Sequence changes in an antibody Fv designed against diaminopimelate epimerase

Target, diaminopimelate epimerase from the Brucella/Ochrobactrum group (possibly a single domain): MAVTLLHGTGNLICDGVDVGGVEFSIASPEDGPDVTRRGKVWGNKAAVAAAMNATKTELAVPESGGLLLLDIQEQDRDGGALFTVLQPATV

Starting Fv, with each chain numbered sequentially: VH: QVQLVQSGAEVKKPGASVKVSCKASGYYSTRLNLHWVRQAPGQRLEWMGWINLESGETRYSQKFQDRVTITRDTSTTTAYMELSSLRSEDTAVYYCALAKALSPGSNLKIWGQGTMVTVSS VL: DIVMTQSPDSLAVSLGERATINCKSSQSLFDSDKNKNYVAWYQQKPGQPPNLLIYWGSIRQSGVPDRFSGSGSGTDFTLTISSLQAEDVAVYYCHQTYDEPLTFGGGTKVEIK

Computed backbone of the complex, before any changes:
Amino acid sequence: MAVTLLHGTGNLICDGVDVGGVEFSIASPEDGPDVTRRGKVWGNKAAVAAAMNATKTELAVPESGGLLLLDIQEQDRDGGALFTVLQPATV
Amino acid sequence: QVQLVQSGAEVKKPGASVKVSCKASGYYSTRLNLHWVRQAPGQRLEWMGWINLESGETRYSQKFQDRVTITRDTSTTTAYMELSSLRSEDTAVYYCALAKALSPGSNLKIWGQGTMVTVSS
Amino acid sequence: DIVMTQSPDSLAVSLGERATINCKSSQSLFDSDKNKNYVAWYQQKPGQPPNLLIYWGSIRQSGVPDRFSGSGSGTDFTLTISSLQAEDVAVYYCHQTYDEPLTFGGGTKVEIK
């Protein structure tokens, strides 16, 4: 399985509020039918808790200059938050 | 930025039904449950149930299970709570509230303004 | 059903003084796998819906002043207002999110002495 990894530090924006810096890792599939990017944020317990409780979670990634919309799914045993990267759905 | 706006106050006779609406605006559909919670005058808050806004799955408090129905309309982003066979004890303010769909640990983060339902003969 | 018992029922505190509200659950609310206590605290002012202050025992909701803190574990939980302000006059509820039905405490009314 071929994936491209992006990792670094960024800021979590939860319901429009910057809740602080976190470490992140995002795996992007290079081929196959599932192109969903998956990742984890960790290292700042308060920011991770805010993301777990938020109705909208975004990750500010300095390298890209943009915001990634996250679907926060679950917290692992180490206290990090697992996510997929979303595109906004048409409502 | 997410807001919940509820329908207006209702006055009902015993034995009737009431249907309260809760319109959500400005939210993203990312694993959210909409809860209904009521509060009789001077009493504690009482959880009634929830509906998952994406799947339509519902969960009801056993106390209300025979009388309450929670539904949603995805096209209007509106949830409904219908309570049947009303009694004077059902006089309360009825709230909707949004939470991340966590099991367990779901915290009621965003609340509607409340809908007063008065049941009197 | 998990019973949430708050004490005291009411509390009068001078401005700038500490207010302490206790909540006891009929069973443990601690999840050792997630290292969380499934208790939240709400503030409710007259004519308004509840407002989330603290979740998972000790995490302050965004926008809530630093004077509010939650502590405790297992079955015994505390909400502390370190320096009471006039705008803190309200009823406070604890709430468990461990198991359905999701039950609330009876409330503690906080007033200015």

None of these binders was made or tested; all structures and binding effects were predicted.

Trial 1. With Y changed to G at light position 55, in the framework, the binder's predicted hold on the target was weaker. Neither the starting design nor the variant could be placed reliably on the target, so no contact explained the result. Glycine removed an aromatic ring and allowed more backbone freedom, which may have unsettled the adjoining CDR-L2. The starting design remained the baseline.

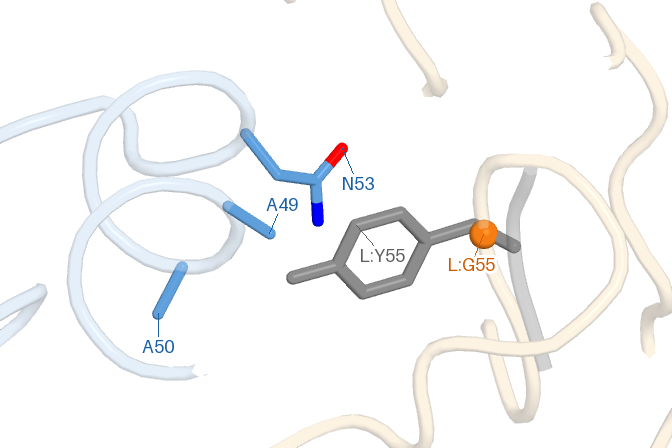
Y to G at light position 55, with the old side chain in gray, the new one in orange, and target A49, A50 and N53 in blue. Each close-up shows one of several predicted models, with close polar atoms joined by dashes; the text goes by what most predictions agree on, which may be fewer bonds.

Trial 2. With L changed to V at heavy position 102, in CDR-H3, the prediction suggested poorer binding. Valine kept the site hydrophobic but was shorter and branched closer to the backbone. Without a dependable model of either complex, a loss of reach could not be told from a change in loop shape. L102 was retained.

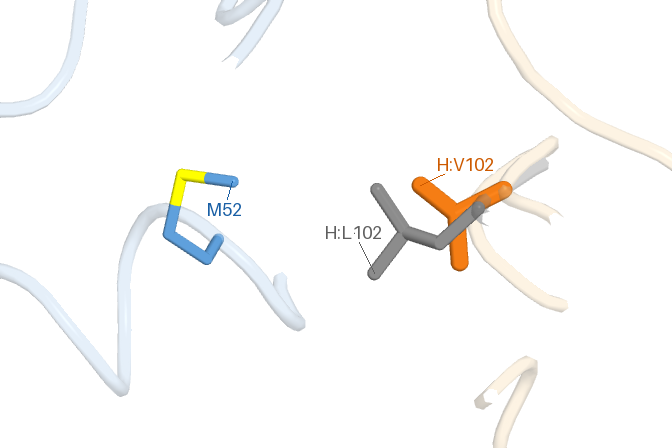
L to V at heavy position 102, shown with target M52.

Trial 3. After a change of W to Y at light position 56, in CDR-L2, the binder was expected to bind less tightly. The smaller ring offered less nonpolar surface, a possible cause that the uncertain binding geometry could not confirm. The baseline was unchanged.

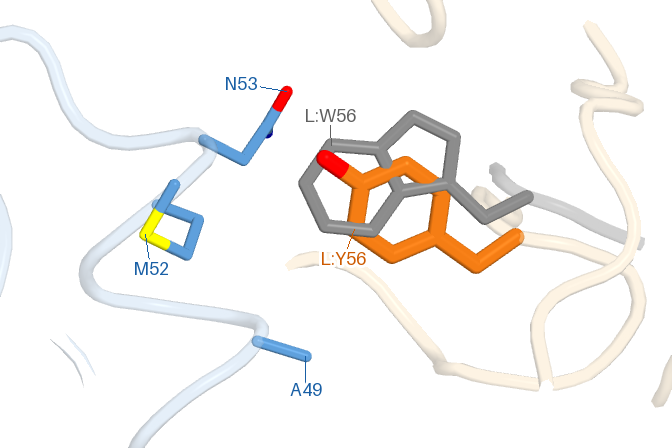
W to Y at light position 56, shown with target A49, M52 and N53.

Trial 4. Three changes were combined: L to I at heavy position 32 (CDR-H1), K to R at light position 34 (CDR-L1), and W to Y at light position 56 (CDR-L2). The variant's modelled grip on the target loosened, and it was set aside. No contacts could be assigned. The two added conservative changes did not rescue the tyrosine of trial 3, although their separate effects were unknown.

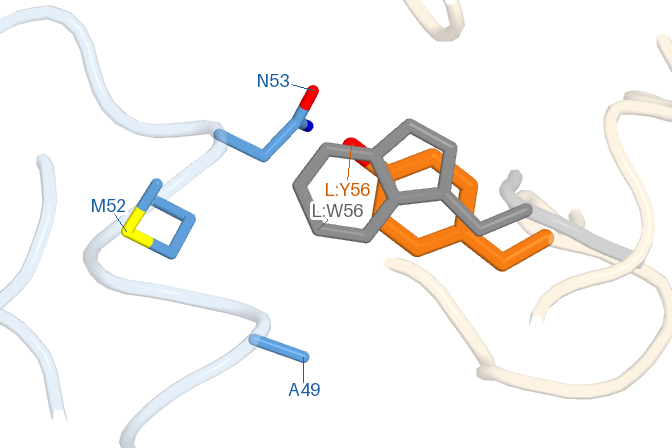
W to Y at light position 56, one of this trial's changes, shown with target A49, M52 and N53.

Trial 5. In the variant with N to L at heavy position 107, in CDR-H3, the computed hold on the target was weaker. An amide able to form hydrogen bonds gave way to a hydrocarbon of similar size. The site may have preferred a polar group, but the complex was too poorly defined to identify a partner. N107 stayed.

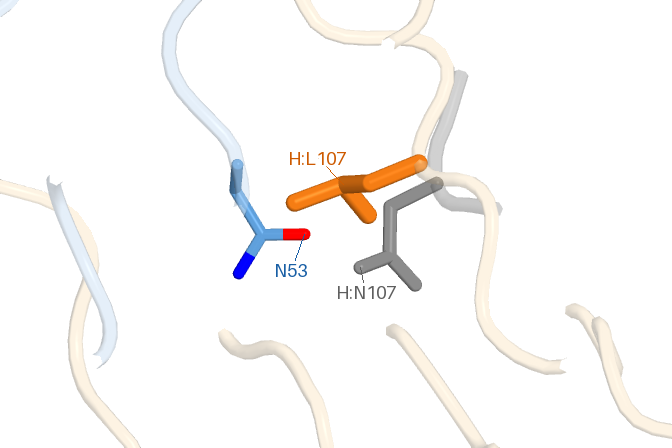
N to L at heavy position 107, shown with target N53.

Trial 6. A change of K to Y at heavy position 100, in CDR-H3, plausibly worsened binding, according to the prediction. It replaced a flexible, positively charged side chain with a neutral ring. The loss of either charge or flexibility could have mattered, but no trustworthy contacts were available to decide. The change was dropped.

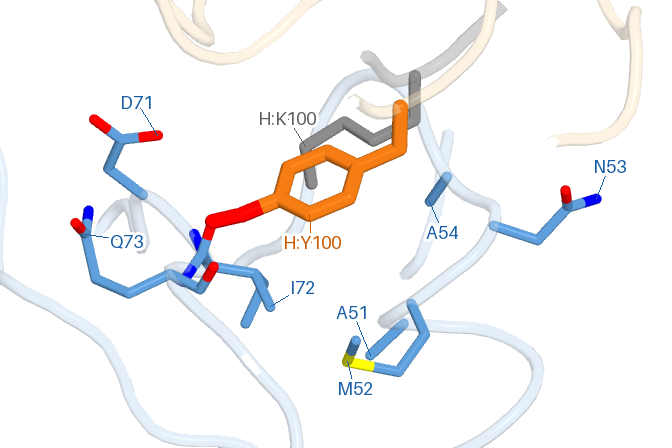
K to Y at heavy position 100, shown with target A51 to A54 and D71 to Q73.

Trial 7. With I changed to L at heavy position 110, in CDR-H3, the binder was expected to bind about as tightly as the baseline. Its placement on the target remained unresolved. The two residues shared size and hydrophobicity, which probably made the difference in branching tolerable. The starting design was kept.

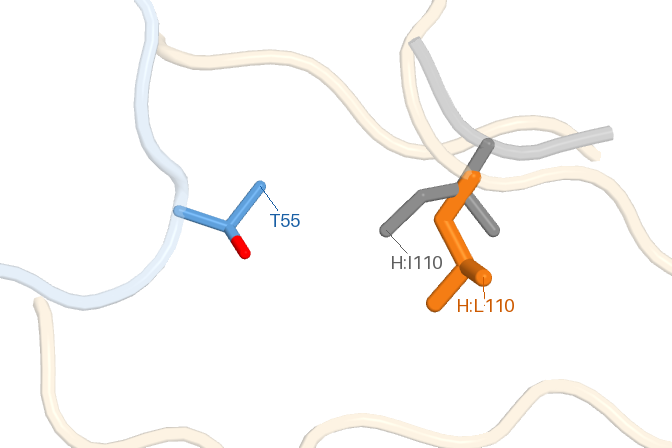
I to L at heavy position 110, shown with target T55.

Trial 8. When K was changed to R at heavy position 100, the predicted grip on the target tightened. The binder now adopted a well-defined position, in which heavy R100 formed hydrogen bonds to the backbone of target A51 and I72 and lay against N53, A54 and I72. It thus bridged the target's helical segment and a strand. Lysine carried the same charge, so the gain probably came from arginine's flat guanidinium group, which could donate hydrogen bonds to separate backbone carbonyls over a wider span. The tyrosine of trial 6 also lacked this ability. The variant became the baseline.

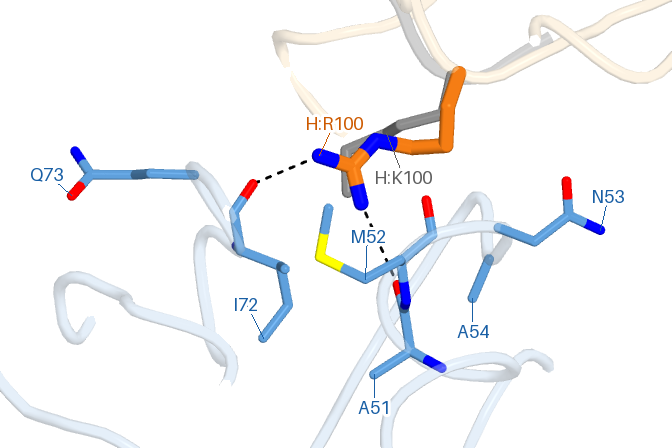
K to R at heavy position 100, shown with target A51 to A54, I72 and Q73.

Trial 9. With L changed to Y at heavy position 32, in CDR-H1, the modelled hold was far weaker. The leucine had rested against T55 in a target loop, whereas the variant had no clear binding position. The larger, more polar tyrosine may not have fitted the space beside that threonine. The baseline kept L32.

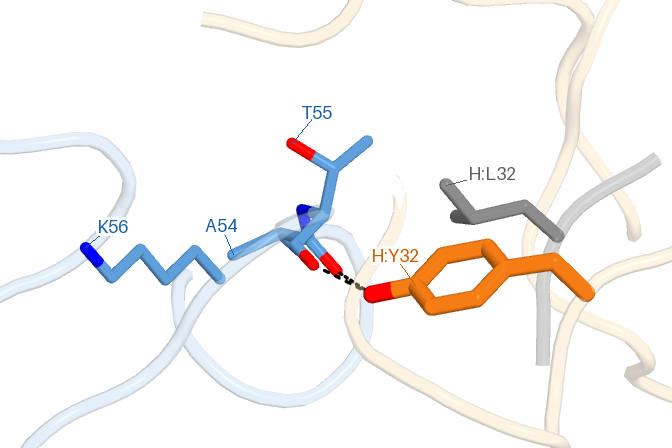
L to Y at heavy position 32, shown with target A54, T55 and K56.

Trial 10. With L to I at heavy position 98 and R to E at heavy position 100, both in CDR-H3, the calculation pointed to much poorer binding. Heavy L98 had only grazed target T55, while heavy R100 had bonded to the target backbone. The variant could not be placed with confidence. Glutamate reversed the charge and could not donate hydrogen bonds to carbonyls, a likely source of harm, although its effect was not separated from that of the isoleucine. Neither change was kept.

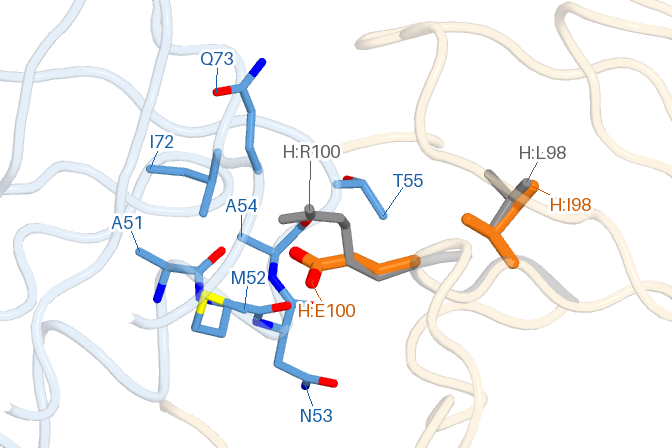
R to E at heavy position 100 and L to I at heavy position 98, overlaid on the baseline pose, with target A51 to T55, I72 and Q73.

Trial 11. With K to N at heavy position 109 (CDR-H3) and Y to F at light position 55 (framework), the binder was expected to bind more tightly. Heavy K109 had formed a salt bridge with target D15. The asparagine instead made hydrogen bonds to the side chain and backbone of target N53 and sat against T55. Light F55 kept the tyrosine's contact with target N53 and added A49, and light W56 also came against N53. Hydrogen bonds from heavy R100 to the target A51 backbone and from light K36 to target Q75 were lost. A closer fit around the helix seemed to outweigh these losses, though neither change could be credited alone. Both entered the baseline.

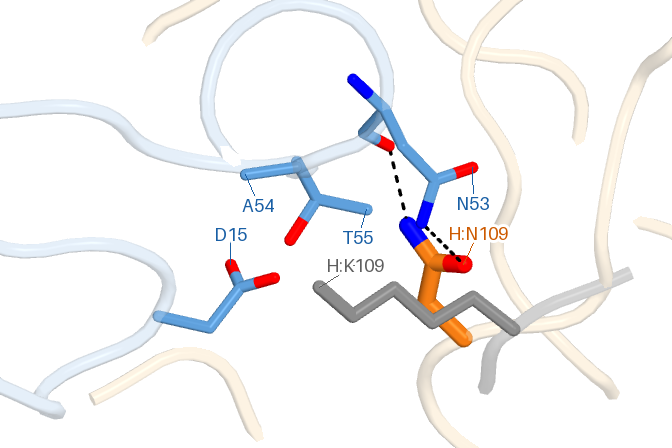
K to N at heavy position 109, shown with target D15, N53, A54 and T55.

Trial 12. After a change of Q to Y at light position 61, in CDR-L2, the computed grip tightened. The glutamine had made only marginal contact with target N53. The tyrosine lay against target D15 and formed a hydrogen bond to it, and heavy N109 gained one to D15 as well. Packing of heavy R100 with target A54, and of light F55 with target A49, was lost. A ring tipped with a hydroxyl probably suited this loop aspartate by supplying both surface and a hydrogen-bond donor. The change was carried forward.

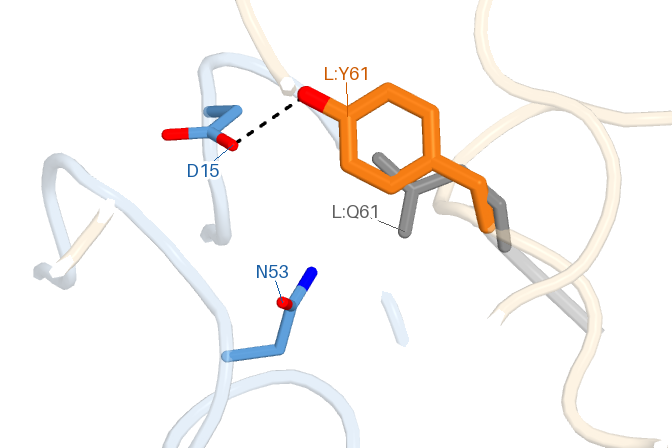
Q to Y at light position 61, shown with target D15 and N53.

Trial 13. In the variant with R to K at heavy position 100, N to K at heavy position 109 and F to Y at light position 55, the predicted hold was far weaker. In the baseline, heavy R100 bonded to the backbone of target M52 and I72, heavy N109 bonded to target D15 and N53, and light F55 touched N53. The variant, which differed from the start only by light Y61, lost its defined placement. That tyrosine was apparently insufficient without the network around target N53, but the cost could not be divided among the reversions. The baseline stood.

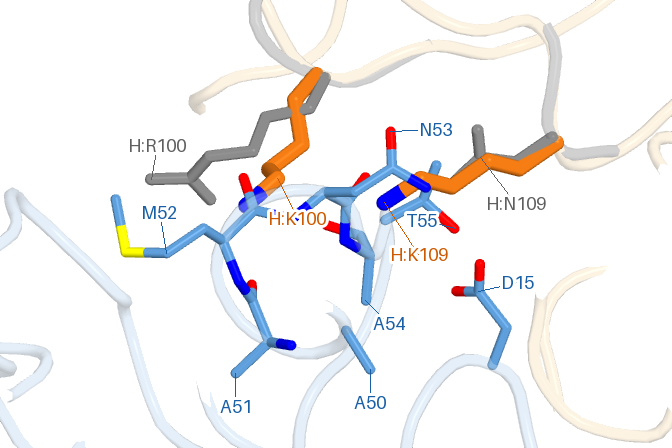
R to K at heavy position 100 and N to K at heavy position 109, overlaid on the baseline pose, with target D15 and A50 to T55.

Trial 14. This trial combined Y to S at heavy position 27 (CDR-H1), N to Y at heavy position 107 (CDR-H3) and S to I at light position 62 (CDR-L2). With these in place, modelling suggested much worse binding. Heavy N107 had formed a hydrogen bond to target N53, light S62 had lain against target V17, and heavy Y27 had no persistent target contact. No reliable complex emerged for the variant. Bulkier residues may have crowded two small polar sites, or losing the ring at heavy position 27 may have destabilized CDR-H1. All three changes were discarded.

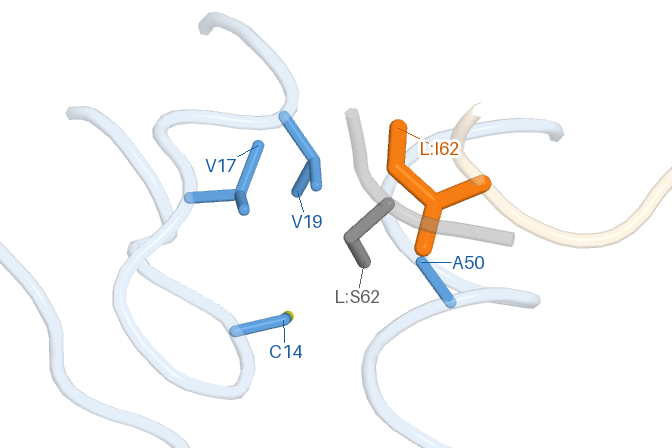
S to I at light position 62, shown with target C14, V17, V19 and A50.

Trial 15. With G to Q at heavy position 26 and Y to R at heavy position 28 (both CDR-H1), and N to H at heavy position 52 (CDR-H2), the binder was expected to bind more tightly. Heavy Y28 had only brushed target T55. The arginine lay along target L69 and A89 and formed a hydrogen bond to the Q87 backbone. Heavy R100 gained a bond to the target Q73 backbone, while heavy V2 lost contact with target K56. Heavy positions 26 and 52 made no lasting contact before or after. Arginine's reach to a new patch offered a reasonable explanation, but indirect effects of the other changes were not excluded. All three joined the baseline.

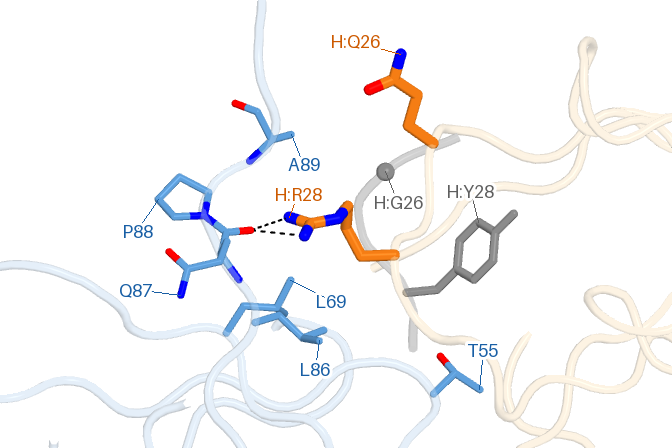
Y to R at heavy position 28 and G to Q at heavy position 26, shown with target T55, L69 and L86 to A89.

Trial 16. With L to I at heavy position 32 (CDR-H1) and L to V at heavy position 98 (CDR-H3), the predicted grip loosened greatly. Both leucines had pressed against target T55, and the variant no longer settled into a defined complex. The replacements were hydrophobic but branched at the beta carbon, suggesting that shape and reach mattered here. Neither had been tried alone, so either or both could have been responsible. The leucines were retained.

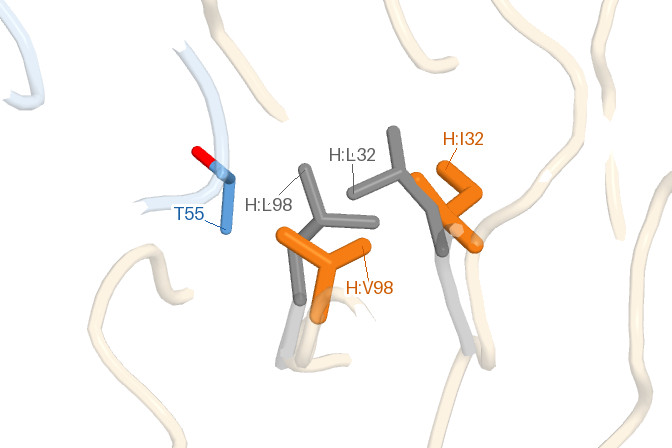
L to I at heavy position 32 and L to V at heavy position 98, overlaid on the baseline pose, with target T55.

The best design was that of trial 15, which had a confidently modelled interface and was predicted to bind far better than the start. It carried the new residues heavy Q26, R28, H52, R100 and N109, and light F55 and Y61.

Final Fv: VH: QVQLVQSGAEVKKPGASVKVSCKASQYRSTRLNLHWVRQAPGQRLEWMGWIHLESGETRYSQKFQDRVTITRDTSTTTAYMELSSLRSEDTAVYYCALARALSPGSNLNIWGQGTMVTVSS VL: DIVMTQSPDSLAVSLGERATINCKSSQSLFDSDKNKNYVAWYQQKPGQPPNLLIFWGSIRYSGVPDRFSGSGSGTDFTLTISSLQAEDVAVYYCHQTYDEPLTFGGGTKVEIK

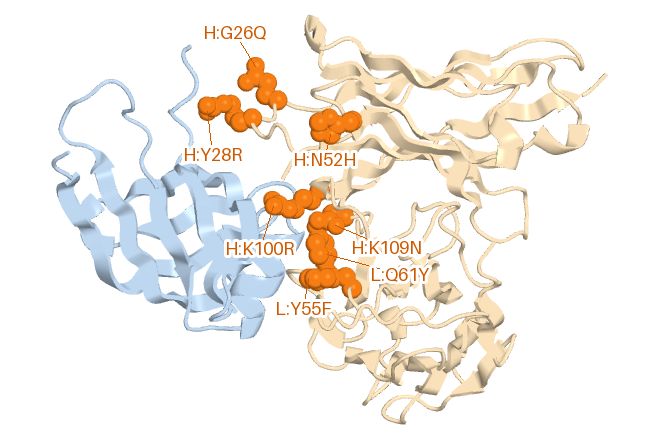
The whole final complex, with the target in pale blue, the binder in pale orange, and side chains that differ from the start as orange spheres.

Overall, the predictions favored a binder that surrounded target N53 and offered hydrogen-bond donors to nearby backbone. Arginine at heavy position 100 had the most direct support, linking target M52 to I72 and Q73. Short amides at heavy positions 107 and 109 bonded to target N53, while aromatic light F55 and W56 and aliphatic light I59 covered the helix. Leucines at heavy positions 32 and 98 met target T55.

Around this core, the predictions favored tyrosine at light position 61 for target D15, beside a small polar light S62 that contacted the target C14 backbone and V17. Long cationic side chains in CDR-H1 extended the interface, with heavy R31 forming a salt bridge to target D71 and heavy R28 reaching target L69, Q87 and A89.

The predictions disfavored lysine or tyrosine in place of heavy R100 and a bulky ring at heavy position 32. In the starting design, they also disfavored leucine at heavy position 107, glycine at light position 55, and smaller residues at heavy position 102 or light position 56. Combined changes argued, less directly, against an acid at heavy position 100, beta-branched residues beside target T55, and added bulk at heavy position 107 or light position 62.